Designing a small binder for an Ltp family lipoprotein

The surface that the binder covers is a mostly helical face of an Ltp family lipoprotein from Pseudomonadota. Aromatic rings and methionines lie there among polar side chains, bordered by loops that carry aspartates. The binder is a helical miniprotein of 84 residues.

Target sequence: MSRIDYGDISMKFMKIVVTTFLFVSASTWAGDLTGPQNNAARTAKQYLSMSGFSRDGLIQQLSSDAGDGFEISDATVAVDSLNVDWNHQAVKSAKQYLSMMGFSCKGLINQLSSSSGDQFTVEQATHGAKQSGGC

Starting binder sequence: MSKEEEREEAKKILFRFIDYMLDRYLKRGGLGNMFNPESIKELKEKLENKVEELMKNYKGLDEEDLEEIFEELFEFFKEEIKKQ

All structures and outcomes here are predictions from modelling, and none has been checked by experiment.

At the start, the binder's first helix runs from target Y47 and F53 to target Y97 and D118, while its third helix lies along target Q46, M50 and M100. Each variant makes one or more substitutions in the binder and is compared with the parent, the best design up to that point.

1. What does Y25→F do in the first helix? Prediction: The variant is predicted to bind better. Binder Y25 rests against target Y97 and M100 and forms a hydrogen bond with target Q96. Phenylalanine gives up that bond but keeps the nonpolar contacts. The ring therefore seems to be the useful part, and the hydroxyl may not repay the cost of removing it from water. F25 is carried forward.

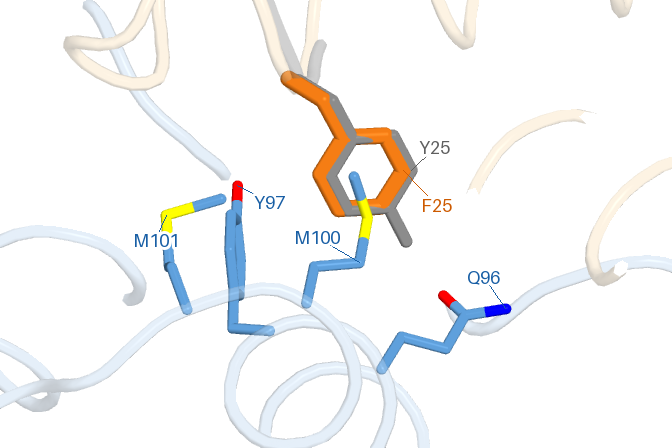
Y25→F beside target Q96, Y97 and M100, with the old side chain in gray, the new one in orange and target residues in blue. Each close-up shows one of several predicted models, with close polar atoms joined by dashes; a bond that most other predictions lack is treated as absent in the text.

2. How does Y20→E + E63→Q fare? Prediction: This pair is predicted to bind worse. In the first helix, Y20 lies against target F53 and Q61, whereas E20 reaches only F53. In the third, Q63 turns a glancing approach into contact with target Q46 and a hydrogen bond to target S49, though binder L66 loses Q46. Putting a carboxylate in place of a ring beside F53 is a plausible cost, but the two effects cannot be separated. The parent stays.

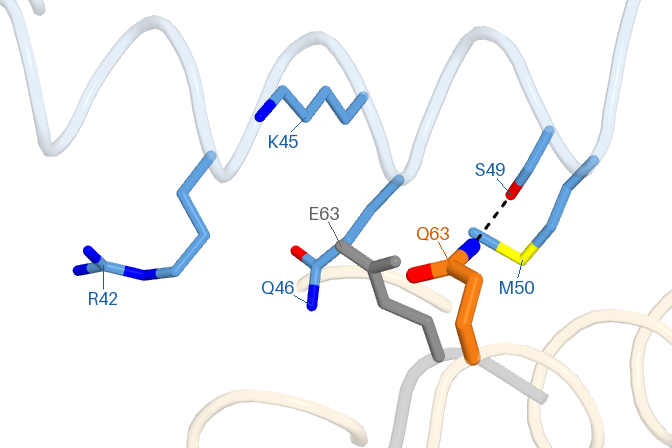
E63→Q near target K45, Q46 and S49.

3. What follows from F25→M? Prediction: Binding is predicted to be worse, so F25 remains. Methionine still meets target M100 but no longer reaches target Y97, and neighbouring binder R24 loses its hydrogen bonds to target S51 and Q96. Together with variant 1, this suggests that being nonpolar is not enough here. A broad, rigid ring spans Y97 and M100 in a way that a flexible chain does not.

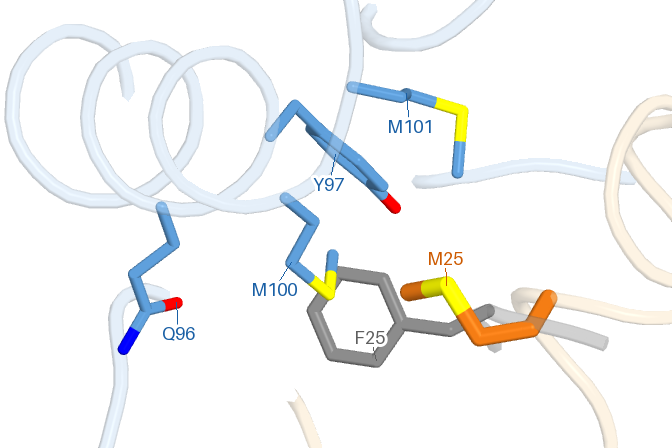
F25→M beside target Y97 and M100.

4. What is the effect of R28→E, late in the first helix? Prediction: The model expects worse binding. Both side chains touch target S116, but only arginine donates a hydrogen bond to the backbone of target G117. Glutamate also brings negative charge toward the loop bearing target D118, which probably suits a positive donor better. R28 is retained.

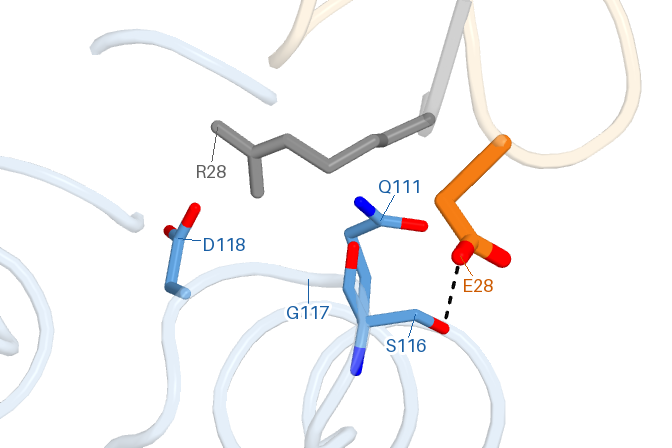
R28→E at the target loop of S116, G117 and D118.

5. How does E67→D in the third helix compare with the parent? Prediction: It is predicted to bind worse and is dropped. E67 only grazes target S49, while D67 forms a hydrogen bond with it, and binder R24 gains one to the backbone of target S93. These contacts do not explain the result. Aspartate is less favorable in a helix than glutamate, which may contribute.

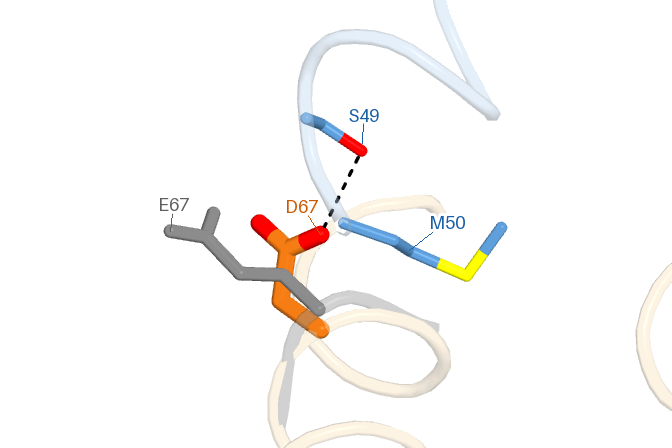
D67 in place of E67, next to target S49 and M50.

6. What comes of G29→N + F74→L? Prediction: The variant is predicted to bind far worse, and neither substitution is kept. At the end of the first helix, N29 makes fuller contact with target M101 than glycine does. In the third helix, F74 covers target Q96 and M100, but leucine covers only M100. Binder R24 also loses its bond to Q96, while binder R28 and K78 gain bonds to the target backbone. Reduced coverage at 74 and a polar amide against methionine could each be responsible.

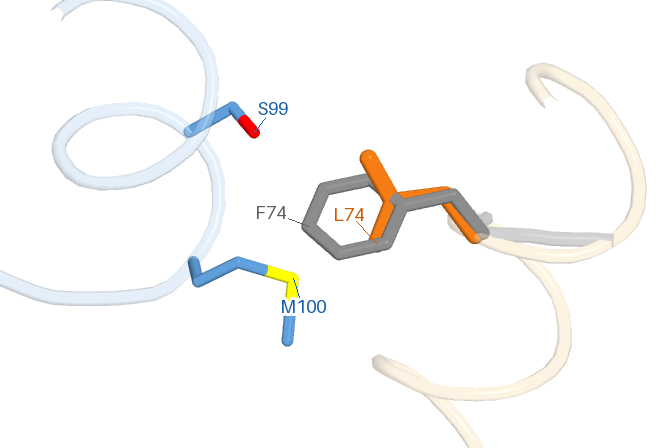
F74→L near target S99 and M100, with the old binder laid onto the new pose.

7. How does F25→M + F70→Y fare? Prediction: Worse binding is predicted, and the parent stands. M25 again loses target Y97. In the third helix, Y70 keeps the contact that F70 makes with target M50 and adds target Q96, including a hydrogen bond. Since F25→M is unfavorable alone, it may account for the outcome. Tyrosine does not make up for it, but its own effect remains unclear.

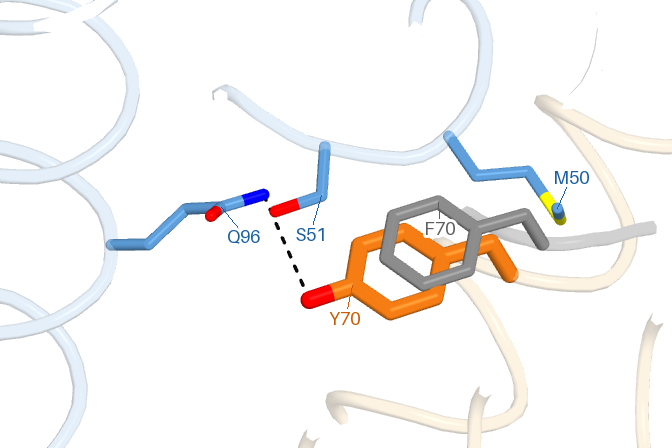
F70→Y among target M50, S51 and Q96.

8. What does E67→K + F74→I do in the third helix? Prediction: The pair is predicted to bind worse and is set aside. K67 lies more fully against target S49 than glutamate does. I74, like leucine before it, keeps target M100 and loses target Q96. The repetition hints that the reach of phenylalanine matters, although the charge reversal at 67 may also play a part.

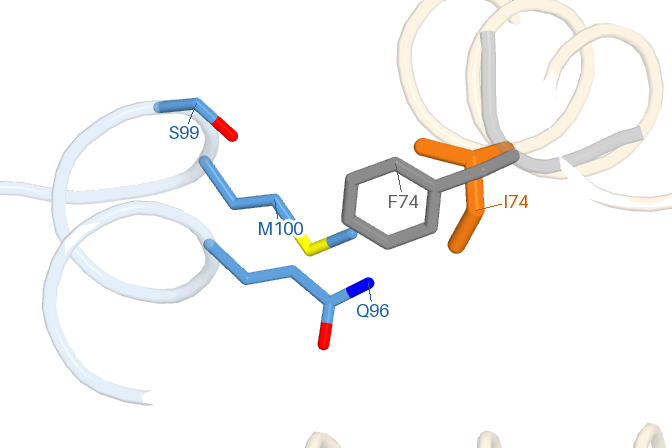
F74→I beside target Q96, S99 and M100.

9. What follows from F17→Y + G29→S + E63→P + F74→A? Prediction: Binding is predicted to be far worse, so the parent is unchanged. In the first helix, F17 touches target Y47, M50, S51 and F53. Y17 gains a hydrogen bond to S51 but leaves Y47 and M50. S29 and P63 stay at the fringe of the interface, though proline may disturb the third helix. A74 loses target Q96 and scarcely reaches target M100. Lost nonpolar contact is a likely cause, but no single substitution can be blamed.

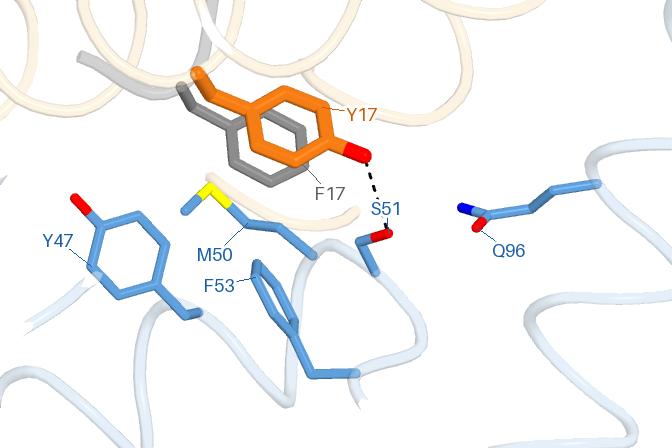
F17→Y among target Y47, M50, S51 and F53.

10. What is the effect of R24→L in the first helix? Prediction: Leucine is predicted to bind worse, and arginine stays. R24 forms hydrogen bonds with target S51, S93, Q96 and Y97 and a salt bridge with target D118. L24 sits against target Y97, G117 and D118 but can supply neither kind of bond. Filling the space is apparently insufficient in so polar a site.

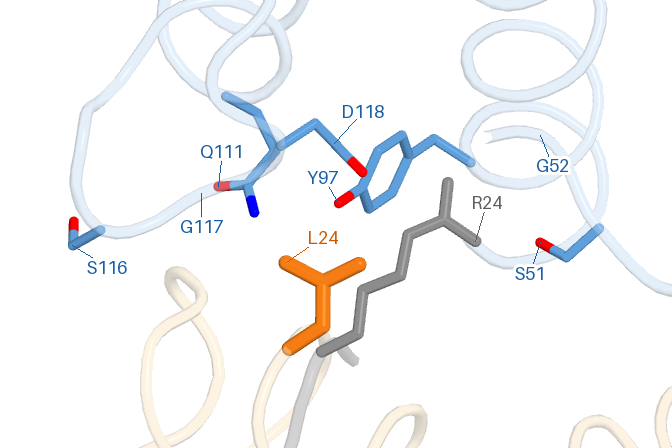
R24→L near target S51, Y97, G117 and D118.

11. How does Y20→A + F35→E + E63→P + K78→A compare with the parent? Prediction: This set is predicted to bind worse and is discarded. A20 touches target Y47 in place of F53 and Q61. In the third helix, A78 loses most of the lysine's contact with target S99 and M100, and P63 is clear of the target. Loop position 35 has no lasting contact before or after. The binder settles differently, with its F17 leaving target S51 and F53, so the cause may be spread across the interface.

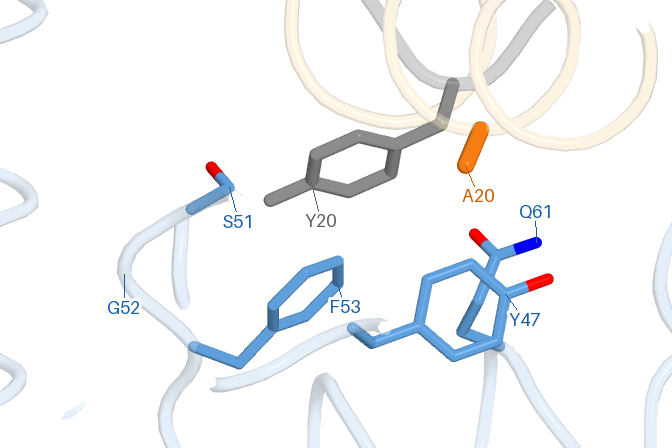
Y20→A near target Y47, F53 and Q61.

12. What comes of R24→E? Prediction: The model expects far worse binding, and R24 is kept. Of the arginine's hydrogen bonds, glutamate retains only the one to target Y97, and it sets a negative charge beside target D118 where there was a salt bridge. Binder R28 also loses its hold on target S116 and G117. The penalty exceeds that of leucine, consistent with repulsion adding to the loss of attraction.

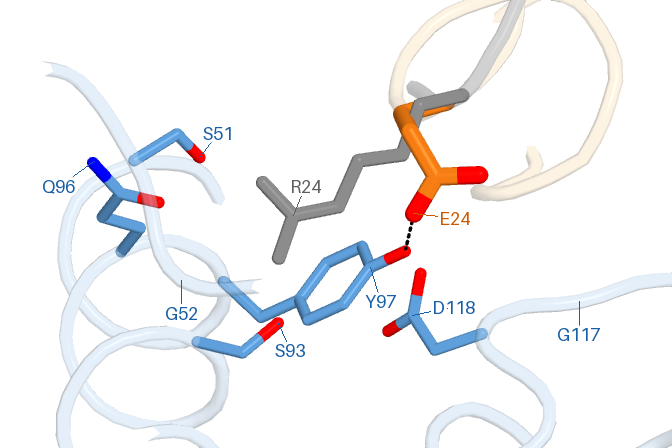
R24→E among target S93, Q96, Y97 and D118.

13. What does E9→R + L66→Y do? Prediction: The pair is predicted to bind better and is carried forward. Early in the first helix, E9 has no lasting target contact, whereas R9 forms hydrogen bonds with target T43 and Q46. It also lies against the positive target R42, but binder E6 gains a salt bridge to R42 that may offset the repulsion. In the third helix, Y66 keeps the leucine's contact with Q46 and extends to target M50. Either substitution, or both, could supply the gain.

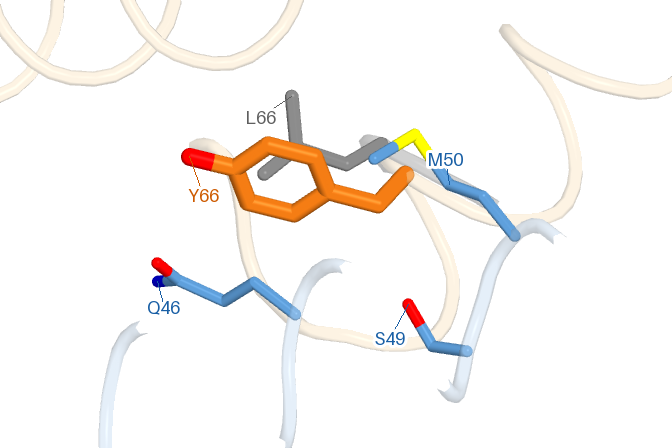
L66→Y beside target Q46 and M50.

14. How does K12→R + R24→K fare in the first helix? Prediction: Better binding is predicted, and this variant becomes the parent. R12 forms a salt bridge with target D68, where K12 had no lasting partner, and binder I13 gains contact with target T43. K24 loses the hydrogen bonds to target S51, Q96 and Y97, yet keeps one to S93, along with contact with Y97 and the salt bridge to D118. Read alongside leucine and glutamate, this suggests that positive charge matters more at 24 than arginine's full network. It does not show that lysine alone is an improvement.

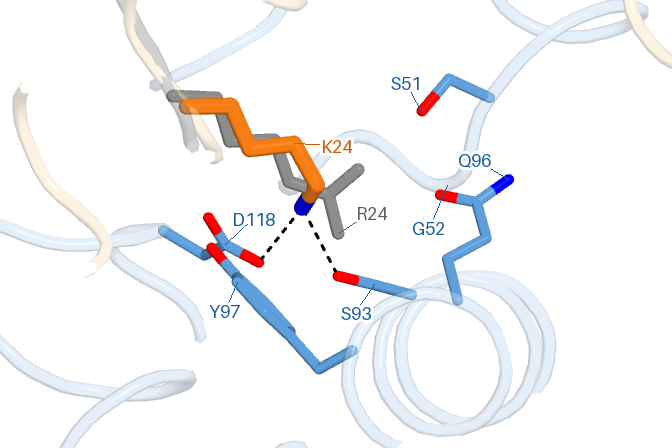
R24→K among target S93, Y97 and D118.

15. What follows from Y20→H + S39→E? Prediction: The variant is predicted to bind about as well as the parent and is not adopted. H20 keeps target F53 and loses target Q61. Position 39, in the second helix, stays away from the target. A smaller ring seems adequate at 20, and the Q61 contact may be dispensable.

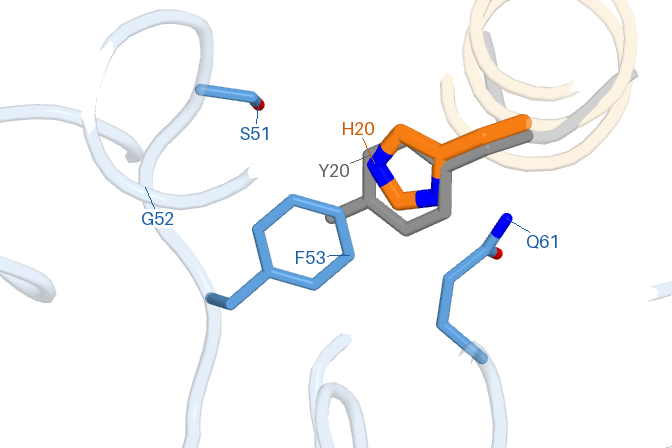
Y20→H near target F53 and Q61.

16. What is the effect of R9→Y + R12→Y? Prediction: These substitutions are predicted to bind worse, so both arginines remain. Y9 keeps the hydrogen bond to target T43 but loses Q46 and R42. Y12 lies against target D68 and bonds to the backbone of target G67, but cannot form a salt bridge. Binder L14 also loses target M50. This polar end of the site appears to prefer arginine at one or both positions.

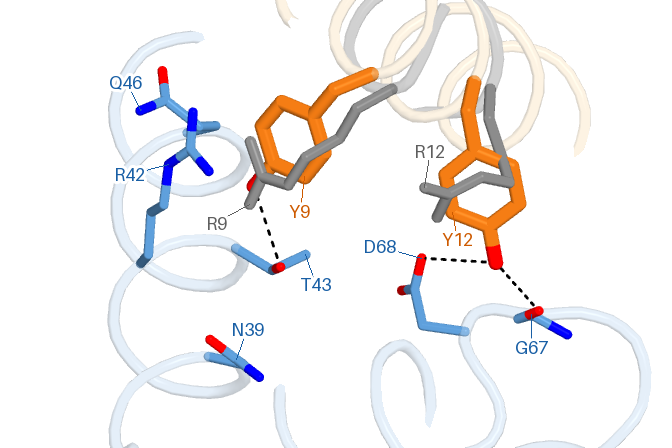
R9→Y + R12→Y near target R42, T43, Q46, G67 and D68.

17. What comes of F17→A + Y20→H + G29→A + F70→Y? Prediction: The combination is predicted to bind better, and all of it is carried forward. A17 keeps target M50 but gives up Y47, S51 and F53, while H20 still meets F53. A29 gains target Y97 and M101, and alanine generally steadies a helix more than glycine. Y70 adds target S51 to its M50 contact, and binder E63 and E67 engage target S49. Shrinking residue 17 may let the third helix settle closer, though no substitution can take individual credit.

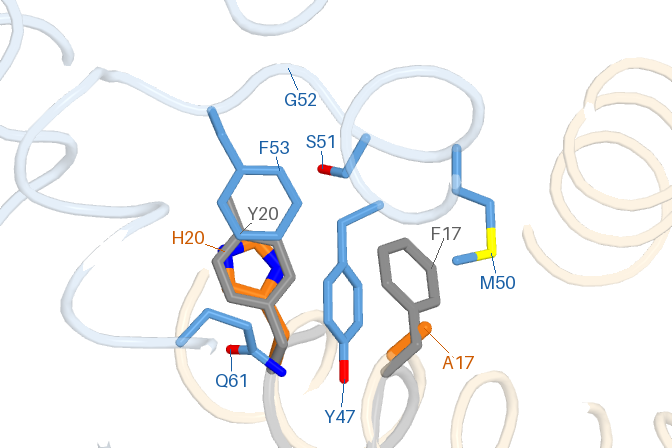
F17→A + Y20→H near target Y47, M50, S51 and F53.

18. How does I13→V + A29→I compare with the parent? Prediction: Predicted binding is about the same, and the parent is retained. V13 keeps target Y47 but loses T43. I29 adds target Q111 to Y97 and M101, while binder L31 loses M101 and binder R28 loses target S116. New contacts arise too, including binder H20 with target Q61, so gains and losses may roughly cancel.

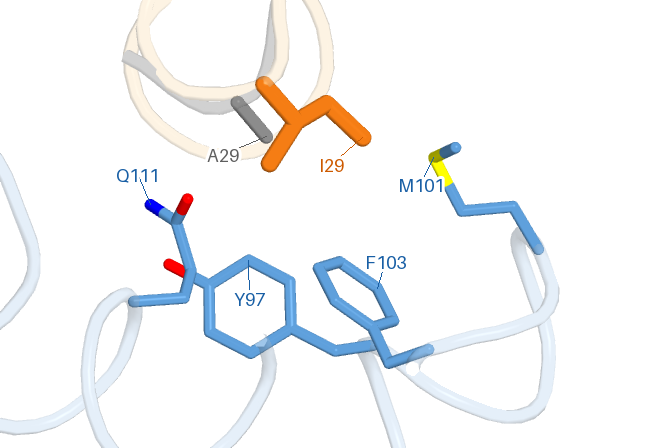
A29→I beside target Y97, M101 and Q111.

The best design overall is variant 17, which carries E9→R + K12→R + F17→A + Y20→H + R24→K + Y25→F + G29→A + L66→Y + F70→Y. It is predicted to bind far better than the starting design, and its modelled interface is confident.

Final binder sequence: MSKEEERERAKRILFRAIDHMLDKFLKRAGLGNMFNPESIKELKEKLENKVEELMKNYKGLDEEDYEEIYEELFEFFKEEIKKQ

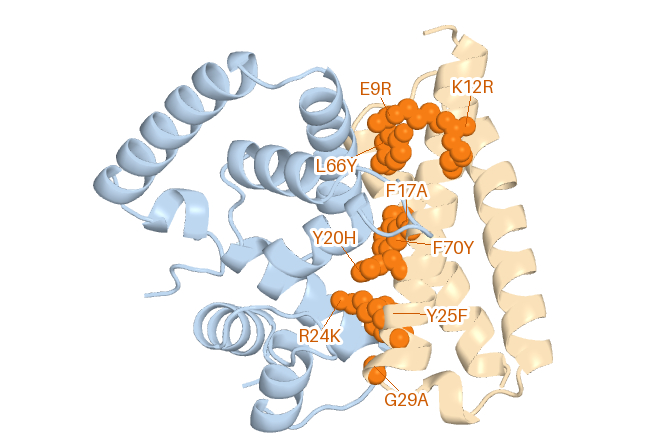
The final complex, with the target in pale blue, the binder in pale orange and side chains that differ from the start as orange spheres.

For this target, the predictions favor nonpolar coverage with positive side chains beside it. The clearest preferences come from single substitutions: a positive residue at binder 24 facing target D118, arginine at binder 28 against the adjoining loop, and phenylalanine at binder 25 across target Y97 and M100. Binder F74, F77, K78 and I81 complete the cover over M100, and A29 and L31 meet target M101.

The evidence elsewhere comes from combinations and is less certain. It favors tyrosines at binder 66 and 70 with a small residue at 17 around target M50, a ring at 20 against target F53, and an aliphatic residue at 13 against target Y47. At the polar end it favors arginine at binder 9, reaching target T43 and Q46, with binder E6 paired to target R42. Arginine at 12 also belongs to the favored set, although its salt bridge to target D68 is not evident in the final model.

The predictions argue against acidic residues at binder 24 or 28, leucine at 24, methionine at 25 and aspartate at 67. More tentatively, they discourage shrinking F74 or placing proline at 63. An extra hydrogen bond is not by itself a reason to keep a substitution.